A methionine, oily and flexible, lies among the aspartates of one helix in the terminase small subunit of an unclassified Caudoviricetes phage. It marks the helical, largely acidic site that this nanobody addresses.

Target sequence: MSIPNLAIRRIRANVTACYLQTQERFEDVINSDQSLKVKRSRLRTLYVQMLTTLSITINVPSLEDLHDMACDLADEIDKELTRVTDELLEEGK

Starting nanobody: QVQLQESGGGLVQPGGSLRLSCAASGSILRDYRNGWYRQPPGKQREWVATISRRGTIIYADSVKGRFAISRDNAKNTVYLQMNDLKPEDTAVYYCNAFYARDASWGQGTQVTVSS

Predicted structure:
């Protein structure tokens, strides 16, 4: 087993775990009865986690699949964050 | 809300194959992240495979090379082809579909690998 292959396997394992945890926490936020302000804060944290994952995986050919997965989840979180932010603005009327 | 129904589980000998199906209704499955998970007896549920909305696929290390996830948009169904089955693959298998505020899990289908 070569050292580069072991290092890539560790990175893949860590990024995959982060992706799955972020997905799980995102589902929890959506289903929670917390206030919109708390949901917005939690969604921002999750979005930053996915942006970090994107920076780790970008331009690494052997991680392209995980980069694409992270892009997809980040886009989904961003859409929900936008929706919650818009809803908070309407409540301020 | 998407509604999911798993099928295709059963009893199989080691080295055998099964194909699990996850039929969706109420929404078009192409718009969702789809995943397969499993819960072995007496253990926590564990991730098996995910197919993104764009069709990118990732697998758990324990099933890579033996299992294949796929999505048939015309039939609105996600599949899990399981080959070279081992006793440790024995579990209840669940599919899910999730996008934004619309999320659903199936009821599960039992897979038992026993000699």
């Amino acid at each position: 087993m070569s050292i580069p292959n072991l290092a890539i396997r560790r990175i893949r394992a860590n990024v995959t775990a982060c992706y799955l945890q972020t997905q799980e926490r995102f589902e929890d936020v959506i289903n929670s009865d917390q206030s919109l302000k708390v949901k917005r804060s939690r969604l921002r944290t999750l979005y930053v986690q996915m942006l970090t994952t994107l920076s780790i995986t970008i331009n690494v050919p052997s991680l392209e699949d995980l980069h694409d997965m992270a892009c997809d989840l980040a886009d989904e979180i961003d859409k929900e964050l936008t929706r919650v932010t818009d809803e908070l603005l309407e409540e301020g009327k | 809300q998407v509604q999911l129904q798993e099928s295709g589980g059963g009893l199989v000998q080691p080295g055998g194959s099964l194909r699990l199906s996850c039929a969706a209704s109420g929404s078009i499955l192409r718009d969702y992240r789809n995943g397969w998970y499993r819960q072995p007896p007496g253990k926590q549920r564990e991730w098996v495979a995910t197919i993104s909305r764009r069709g990118t696929i990732i697998y758990a290390d324990s099933v890579k090379g033996r299992f294949a996830i796929s999505r048939d948009n015309a039939k609105n169904t996600v599949y899990l082809q399981m080959n070279d089955l081992k006793p440790e693959d024995t579990a209840v298998y669940y599919c899910n579909a999730f996008y934004a505020r619309d999320a659903s899990w199936g009821q599960g289908t039992q897979v038992t690998v026993s000699s």

Every structure and every verdict on binding here comes from computation, not from experiment. Residues are numbered sequentially along each chain, without an antibody numbering scheme. Each variant is made from, and compared with, the best design so far, called the template.

In the starting model, the nanobody's CDR2 loop covers that methionine, target Met69, and the neighbouring Asp65, Asp68, Asp72 and Asp75. Arg33 of CDR1 spans target Gln23 and Glu76, CDR3 extends toward target Phe26, Ile30 and Glu80, and framework Trp47 rests on target Leu20.

## Variant 1: positions 33 and 52

With p.Arg33Tyr in CDR1 and p.Ser52Asn in CDR2, the nanobody is predicted to bind worse. Arg33 hydrogen-bonds to target Gln23 and forms a salt bridge with Glu76; tyrosine gives up both, hydrogen-bonding around Asp72 and Leu73 instead. Asn52 keeps serine's contact with target Met69 and trades Asp72 for a hydrogen bond to Asp68. Losing a positive charge on an acidic surface may outweigh these new bonds.

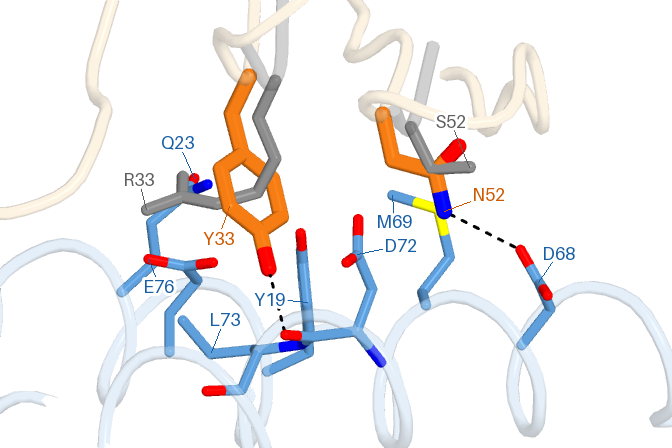
The changes p.Arg33Tyr and p.Ser52Asn near target Gln23, Asp72 and Glu76, with old side chains gray, new ones orange and target residues blue. The close-ups each come from a single predicted structure, whose polar contacts are dashed; the description keeps to bonds found in a majority of the models.

## Variant 2: positions 56 and 58

The CDR2 pair p.Thr56Arg and p.Ile58His is strongly disfavored by the calculation. In the template, both positions lie against target Asp65 and Met69, and Thr56 hydrogen-bonds to Asp68. The variant cannot be placed reliably, so its contacts are unknown. Arginine may be too long here, or histidine too polar for the methionine.

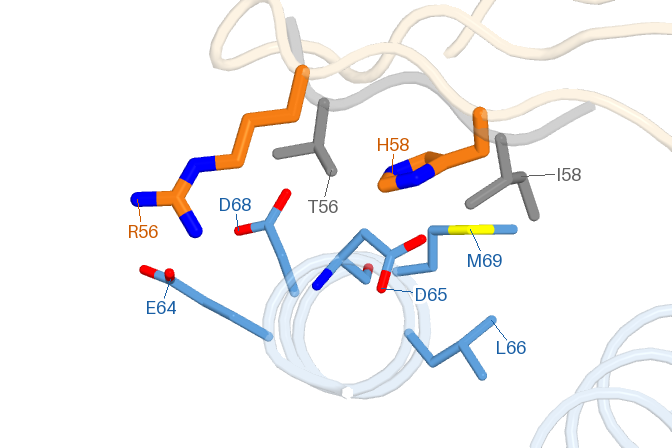
Target Asp65, Asp68 and Met69 with p.Thr56Arg and p.Ile58His.

## Variant 3: positions 53, 98 and 99

Combining p.Arg53Lys in CDR2 with p.Phe98Gly and p.Tyr99Asp in CDR3 gives a poorer predicted binder. Lysine keeps the charge but only grazes target Asp72, arginine's salt-bridge partner. Phe98's contacts with target Phe26, Glu27 and Ile30 disappear, as do Tyr99's with Glu76 and Lys79, and neither replacement finds a lasting partner. Aspartate may also be repelled by this acidic face.

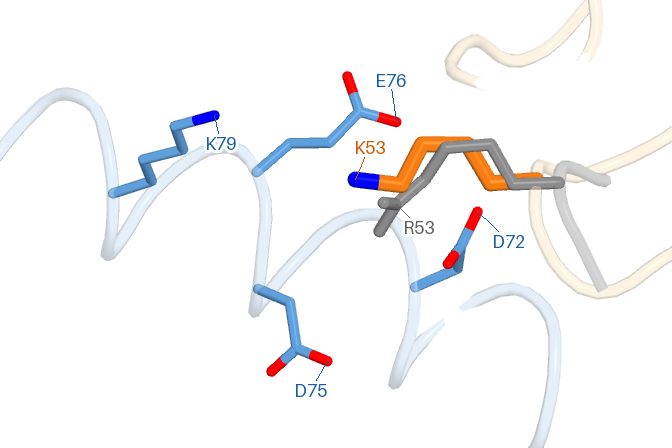
The change p.Arg53Lys beside target Asp72, Asp75 and Glu76.

## Variant 4: positions 56 and 99

Together, p.Thr56Val and p.Tyr99Met are predicted to impair binding. Valine has threonine's shape and the same neighbours, but no hydroxyl to offer target Asp68. Met99 merely brushes target Ile30 and Glu76, and cannot reproduce tyrosine's hydrogen bond to Lys79. Either loss could contribute.

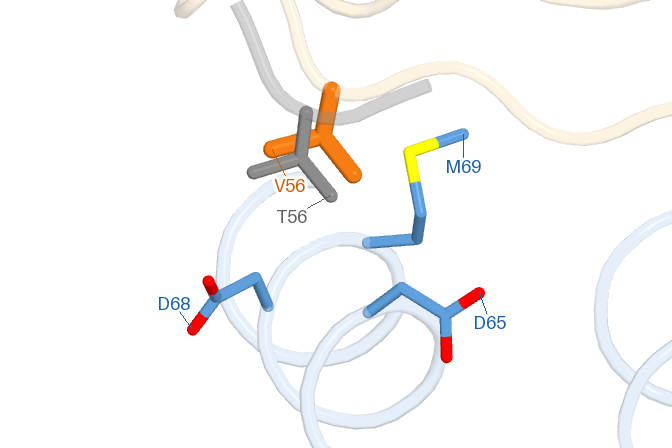
The change p.Thr56Val against target Asp65, Asp68 and Met69.

## Variant 5: positions 52, 53 and 101

The variant carrying p.Ser52His, p.Arg53Asn and p.Arg101Tyr is a much poorer predicted binder, with no dependable model of the complex. It puts a ring where serine fits against target Met69, and removes the charge that pairs with Asp72. In CDR3 it also replaces the arginine lying along target Ile30, Glu80 and Arg83. Any relief of repulsion from Arg83 appears insufficient.

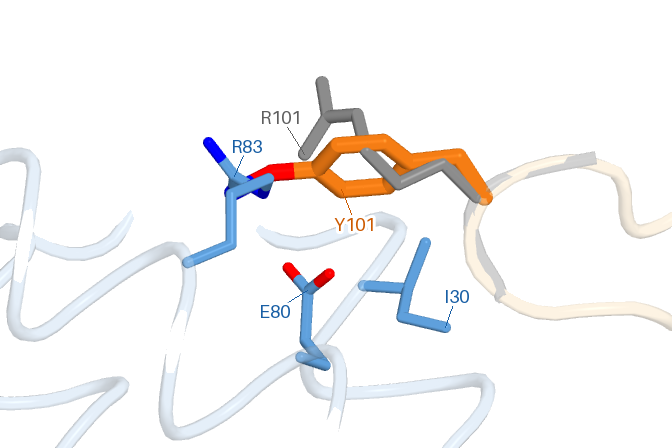
Target Ile30, Glu80 and Arg83 around p.Arg101Tyr.

## Variant 6: positions 54, 98 and 99

The calculation heavily disfavors p.Arg54Pro with p.Phe98Trp and p.Tyr99Trp, and leaves the docking uncertain. Proline cannot make Arg54's salt bridges to target Asp68 and Asp75, and it restricts the CDR2 backbone. Adjacent tryptophans may also crowd CDR3 where it meets target Phe26, Ile30 and Glu76.

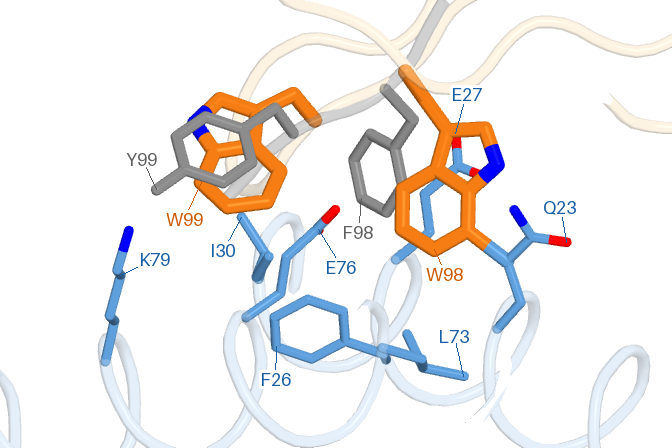
The changes p.Phe98Trp and p.Tyr99Trp with target Phe26, Glu27, Ile30 and Glu76.

## Variant 7: positions 52 and 99

Predicted binding is far worse after p.Ser52Leu and p.Tyr99Arg. Leucine keeps serine's contacts with target Met69 and Asp72 and adds Asp68, but the nanobody's Thr50 loses Met69 and its Arg54 loses Asp75, suggesting that the bulk displaces the loop. Arg99 hardly reaches target Glu76, so the added charge brings no salt bridge of its own.

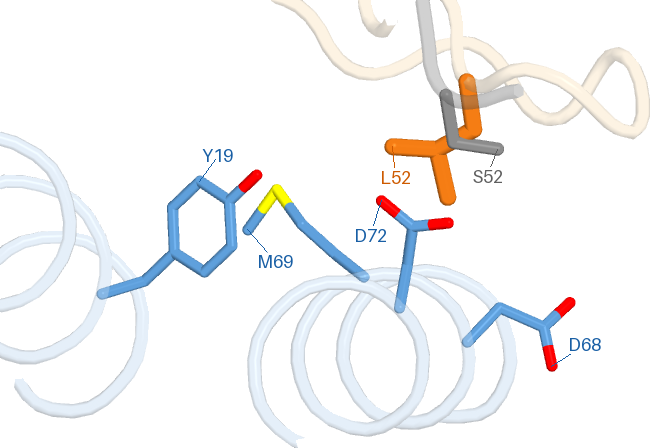
The change p.Ser52Leu among target Asp68, Met69 and Asp72.

## Variant 8: positions 58 and 99

Introducing p.Ile58Tyr and p.Tyr99Lys is predicted to impair binding severely. No trustworthy arrangement emerges, so explanations are tentative. A tyrosine ring may not fit where isoleucine meets target Leu66 and Met69, while lysine puts a positive charge where Tyr99 hydrogen-bonds to target Lys79.

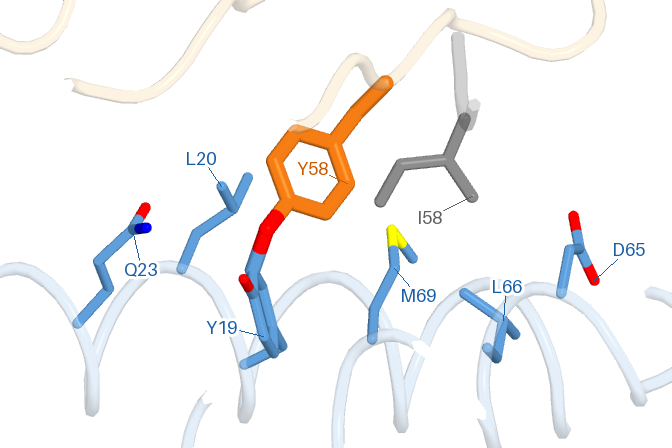
Target Tyr19, Leu66 and Met69 around p.Ile58Tyr.

## Variant 9: positions 56 and 57

The CDR2 changes p.Thr56Ser and p.Ile57Phe are predicted to improve binding, and both pass into the template. Serine still lies against target Asp65, Asp68 and Met69, though the hydrogen bond to Asp68 is absent in this model. Position 57 stays peripheral, shifting its faint contact from target Asp65 to Met69. These contacts do not explain the gain, and neither change can be credited alone.

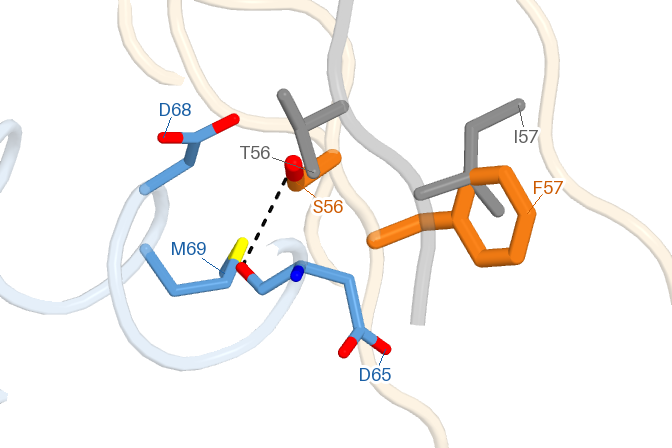
The changes p.Thr56Ser and p.Ile57Phe by target Asp65, Asp68 and Met69.

## Variant 10: positions 52, 53 and 98

Against the new template, p.Ser52Ile, p.Arg53Tyr and p.Phe98Tyr make a far poorer predicted binder whose placement is unresolved. The template's Arg53 holds target Asp72 through close contact, a backbone hydrogen bond and a salt bridge, which tyrosine cannot form. Isoleucine again enlarges position 52, and Tyr98 adds a hydroxyl to a ring that meets target Glu27.

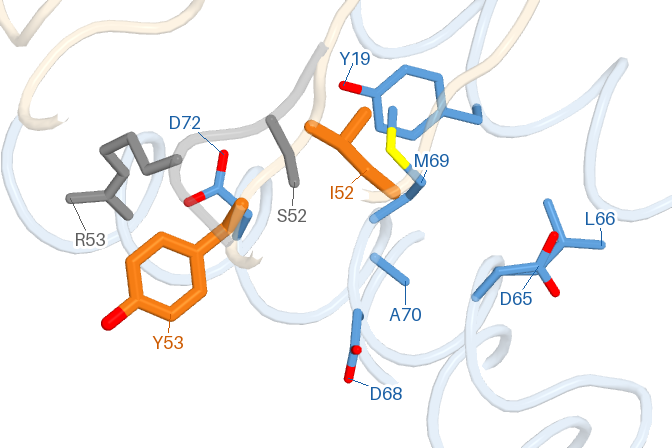
The changes p.Ser52Ile and p.Arg53Tyr, laid onto the template's pose, near target Asp68, Met69 and Asp72.

## Variant 11: positions 99 and 102

In CDR3, p.Tyr99Ala with p.Asp102Pro is disfavored by the calculation. Tyr99 rests against target Glu76 and Lys79, whereas alanine only skims Glu76. Neither aspartate nor proline at 102 engages the target consistently. The nanobody's Ala100 also loses its backbone hydrogen bond to target Glu76, so the loop seems to surrender its hold without finding another.

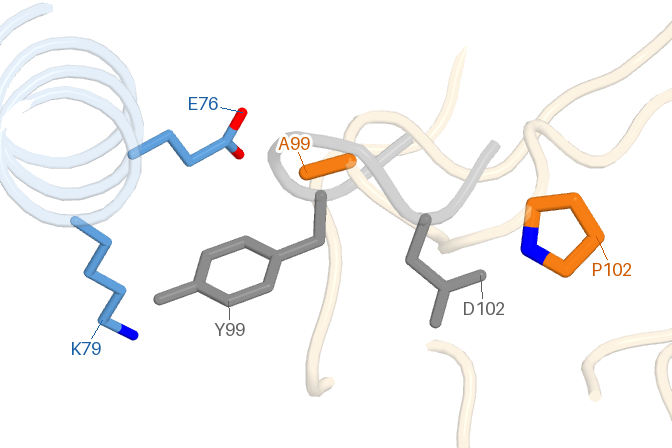
The changes p.Tyr99Ala and p.Asp102Pro, with target Glu76 and Lys79.

## Variant 12: positions 56, 99 and 100

A nanobody bearing p.Ser56Tyr, p.Tyr99Arg and p.Ala100Gln is predicted to bind worse. Tyr56 keeps serine's neighbours and adds a hydrogen bond to target Glu64, while Gln100 keeps the backbone bond to Glu76 and lies closer against it. However, Arg99 makes little contact, and the nanobody's Ser52 and Arg53 sit less snugly on target Asp72. Gains at the edge may come at the centre's expense.

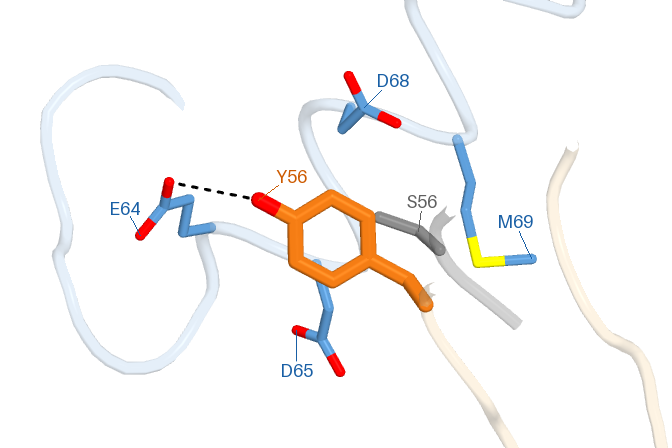
The change p.Ser56Tyr with target Glu64, Asp65, Asp68 and Met69.

## Variant 13: positions 58, 99 and 101

The set p.Ile58Leu, p.Tyr99Phe and p.Arg101Pro is predicted to impair binding. Leu58 keeps target Tyr19 and Met69, exchanging Thr16 for Leu66, and Phe99 keeps tyrosine's partners. Proline forfeits Arg101's salt bridge to target Glu80 and scarcely meets Ile30. That is a plausible cause, although the nanobody's Arg54 also loses its salt bridge to target Asp68.

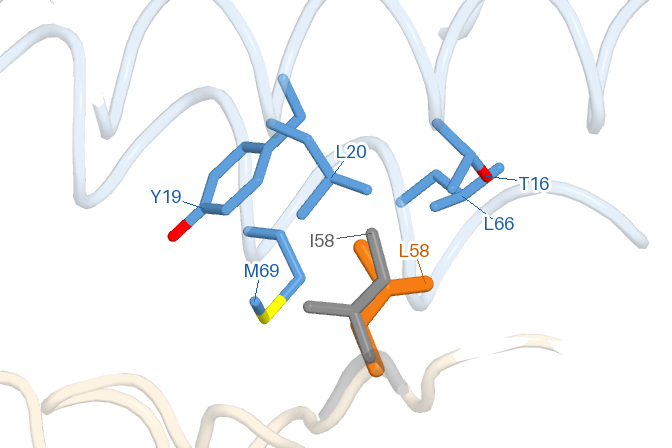
The change p.Ile58Leu among target Thr16, Tyr19, Leu66 and Met69.

## Variant 14: positions 53, 56 and 99

With p.Arg53Lys, p.Ser56Ile and p.Tyr99Phe, the design is predicted to bind much worse and has no reliable docked structure. Lysine lacks the broad guanidinium group that arginine offers target Asp72, and isoleucine puts hydrocarbon beside Asp65 and Asp68. Phe99 preserves its contacts in variant 13, making the CDR2 changes the likelier culprits.

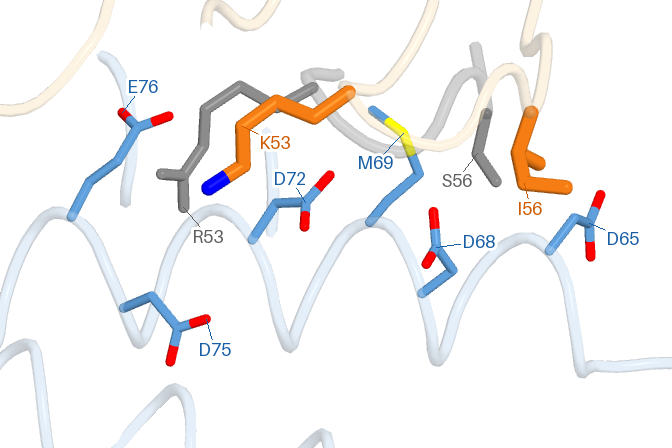
The changes p.Arg53Lys and p.Ser56Ile along target Asp65, Asp68, Met69 and Asp72.

## Variant 15: positions 98, 99 and 102

The CDR3 combination p.Phe98Gly, p.Tyr99Ala and p.Asp102Pro is favored by the calculation and becomes the template. Position 98 leaves target Glu27, Ala99 moves from the Glu76 and Lys79 side to Phe26, and the previously idle position 102 meets Asn31. Framework Tyr37 gains a hydrogen bond to target Glu27.

Only Gly98 separates this design from variant 11, so glycine makes the difference in this setting, probably by freeing room and letting the loop resettle. It is not enough in variant 3, where it has different companions.

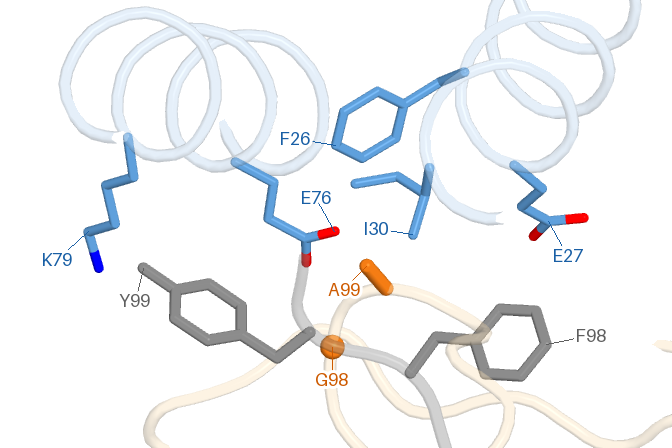
The changes p.Phe98Gly and p.Tyr99Ala with target Phe26, Glu27, Ile30 and Glu76.

## Variant 16: positions 53, 57 and 99

Applying p.Arg53Ala, p.Phe57Leu and p.Ala99Ile yields a much poorer predicted binder. Ala53 retains the backbone hydrogen bond to target Asp72 but loses arginine's salt bridges to Asp72 and Asp75. Leu57 remains marginal. Ile99 adds target Ile30 and Glu76 to its Phe26 contact, while the nanobody's Tyr37 lets go of Glu27. Extra hydrophobic contact apparently cannot offset these losses.

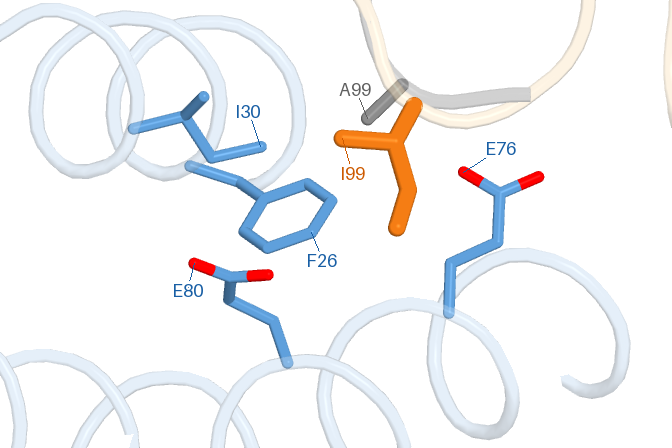
The change p.Ala99Ile among target Phe26, Ile30 and Glu76.

## Variant 17: positions 56 and 101

The pair p.Ser56Ile and p.Arg101Ile is predicted to impair binding greatly. In this template Ser56 hydrogen-bonds to target Asp68 and touches Met69; isoleucine does neither, and the nanobody's Ser52 also leaves Met69. Ile101 abandons arginine's contact with target Ile30 and salt bridge to Glu80. Both ends of the interface appear to loosen.

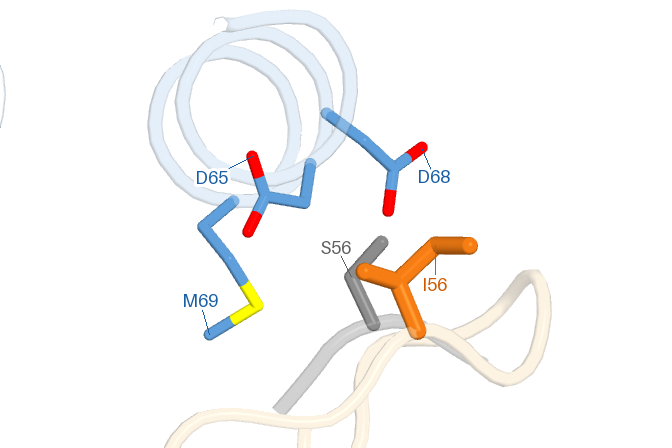
Target Asp65, Asp68 and Met69 around p.Ser56Ile.

## Variant 18: positions 33 and 56

The calculation strongly disfavors p.Arg33Lys with p.Ser56Tyr. Lysine reproduces arginine's hydrogen bond to target Gln23 and salt bridge to Glu76. Tyr56 reaches target Glu64 but loses Met69 and the hydrogen bond to Asp68, and the nanobody's Ser52 shifts from Met69 to Asp68. The contacts point toward tyrosine, without clearing lysine.

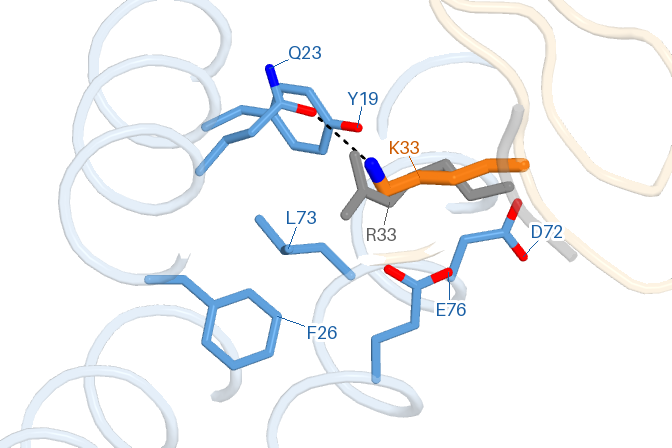
The change p.Arg33Lys between target Gln23, Asp72 and Glu76.

## Variant 19: positions 52, 53 and 98

After p.Ser52Tyr, p.Arg53Lys and p.Gly98Arg, the nanobody is predicted to bind far worse, and its position on the target is uncertain. Tyrosine may crowd target Met69, lysine may not match arginine's reach across Asp72 and Asp75, and Arg98 refills the room that glycine leaves near Glu76.

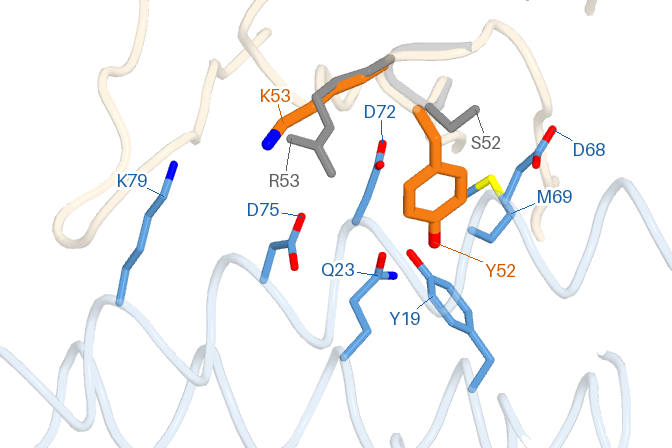
The changes p.Ser52Tyr and p.Arg53Lys, laid onto the template's pose, near target Met69, Asp72 and Asp75.

## What the predictions favor

The best design is variant 15, carrying p.Thr56Ser, p.Ile57Phe, p.Phe98Gly, p.Tyr99Ala and p.Asp102Pro. It is a far better predicted binder than the start, with a confidently modelled interface.

Its sequence: QVQLQESGGGLVQPGGSLRLSCAASGSILRDYRNGWYRQPPGKQREWVATISRRGSFIYADSVKGRFAISRDNAKNTVYLQMNDLKPEDTAVYYCNAGAARPASWGQGTQVTVSS

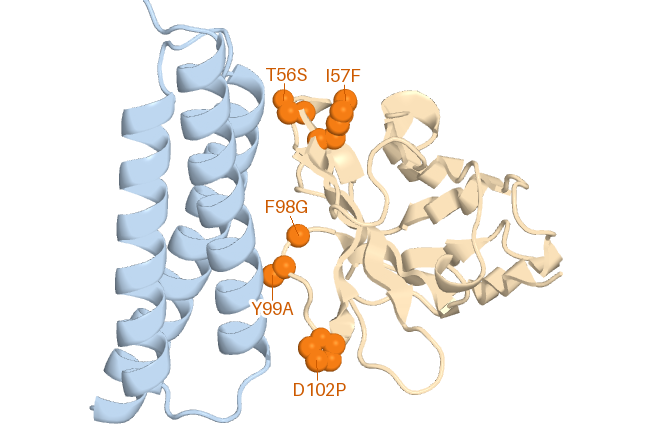
The whole final complex, with the target pale blue, the nanobody pale orange and side chains that differ from the start as orange spheres.

Because changes always come in groups, most preferences are inferences. The predictions favor arginines facing the target's acids: nanobody Arg33 to Glu76, Arg53 to Asp72 and Asp75, Arg54 to Asp68, and Arg101 to Glu80. Every variant replacing one fares worse, even with lysine.

Around target Met69, they favor small hydroxyl-bearing side chains at nanobody positions 50, 52 and 56, with hydrophobic Ile58 and Trp47 covering target Tyr19 and Leu20. In CDR3 they favor Gly98, Ala99 and Pro102 together, a compact loop that meets target Phe26 and Asn31 while framework Tyr37 reaches Glu27.

The things to avoid are bulk at 52 and 56, rings at 58, charged residues at 99, and new peripheral contacts that cost the nanobody its fit around the methionine or its salt bridges to the surrounding acids.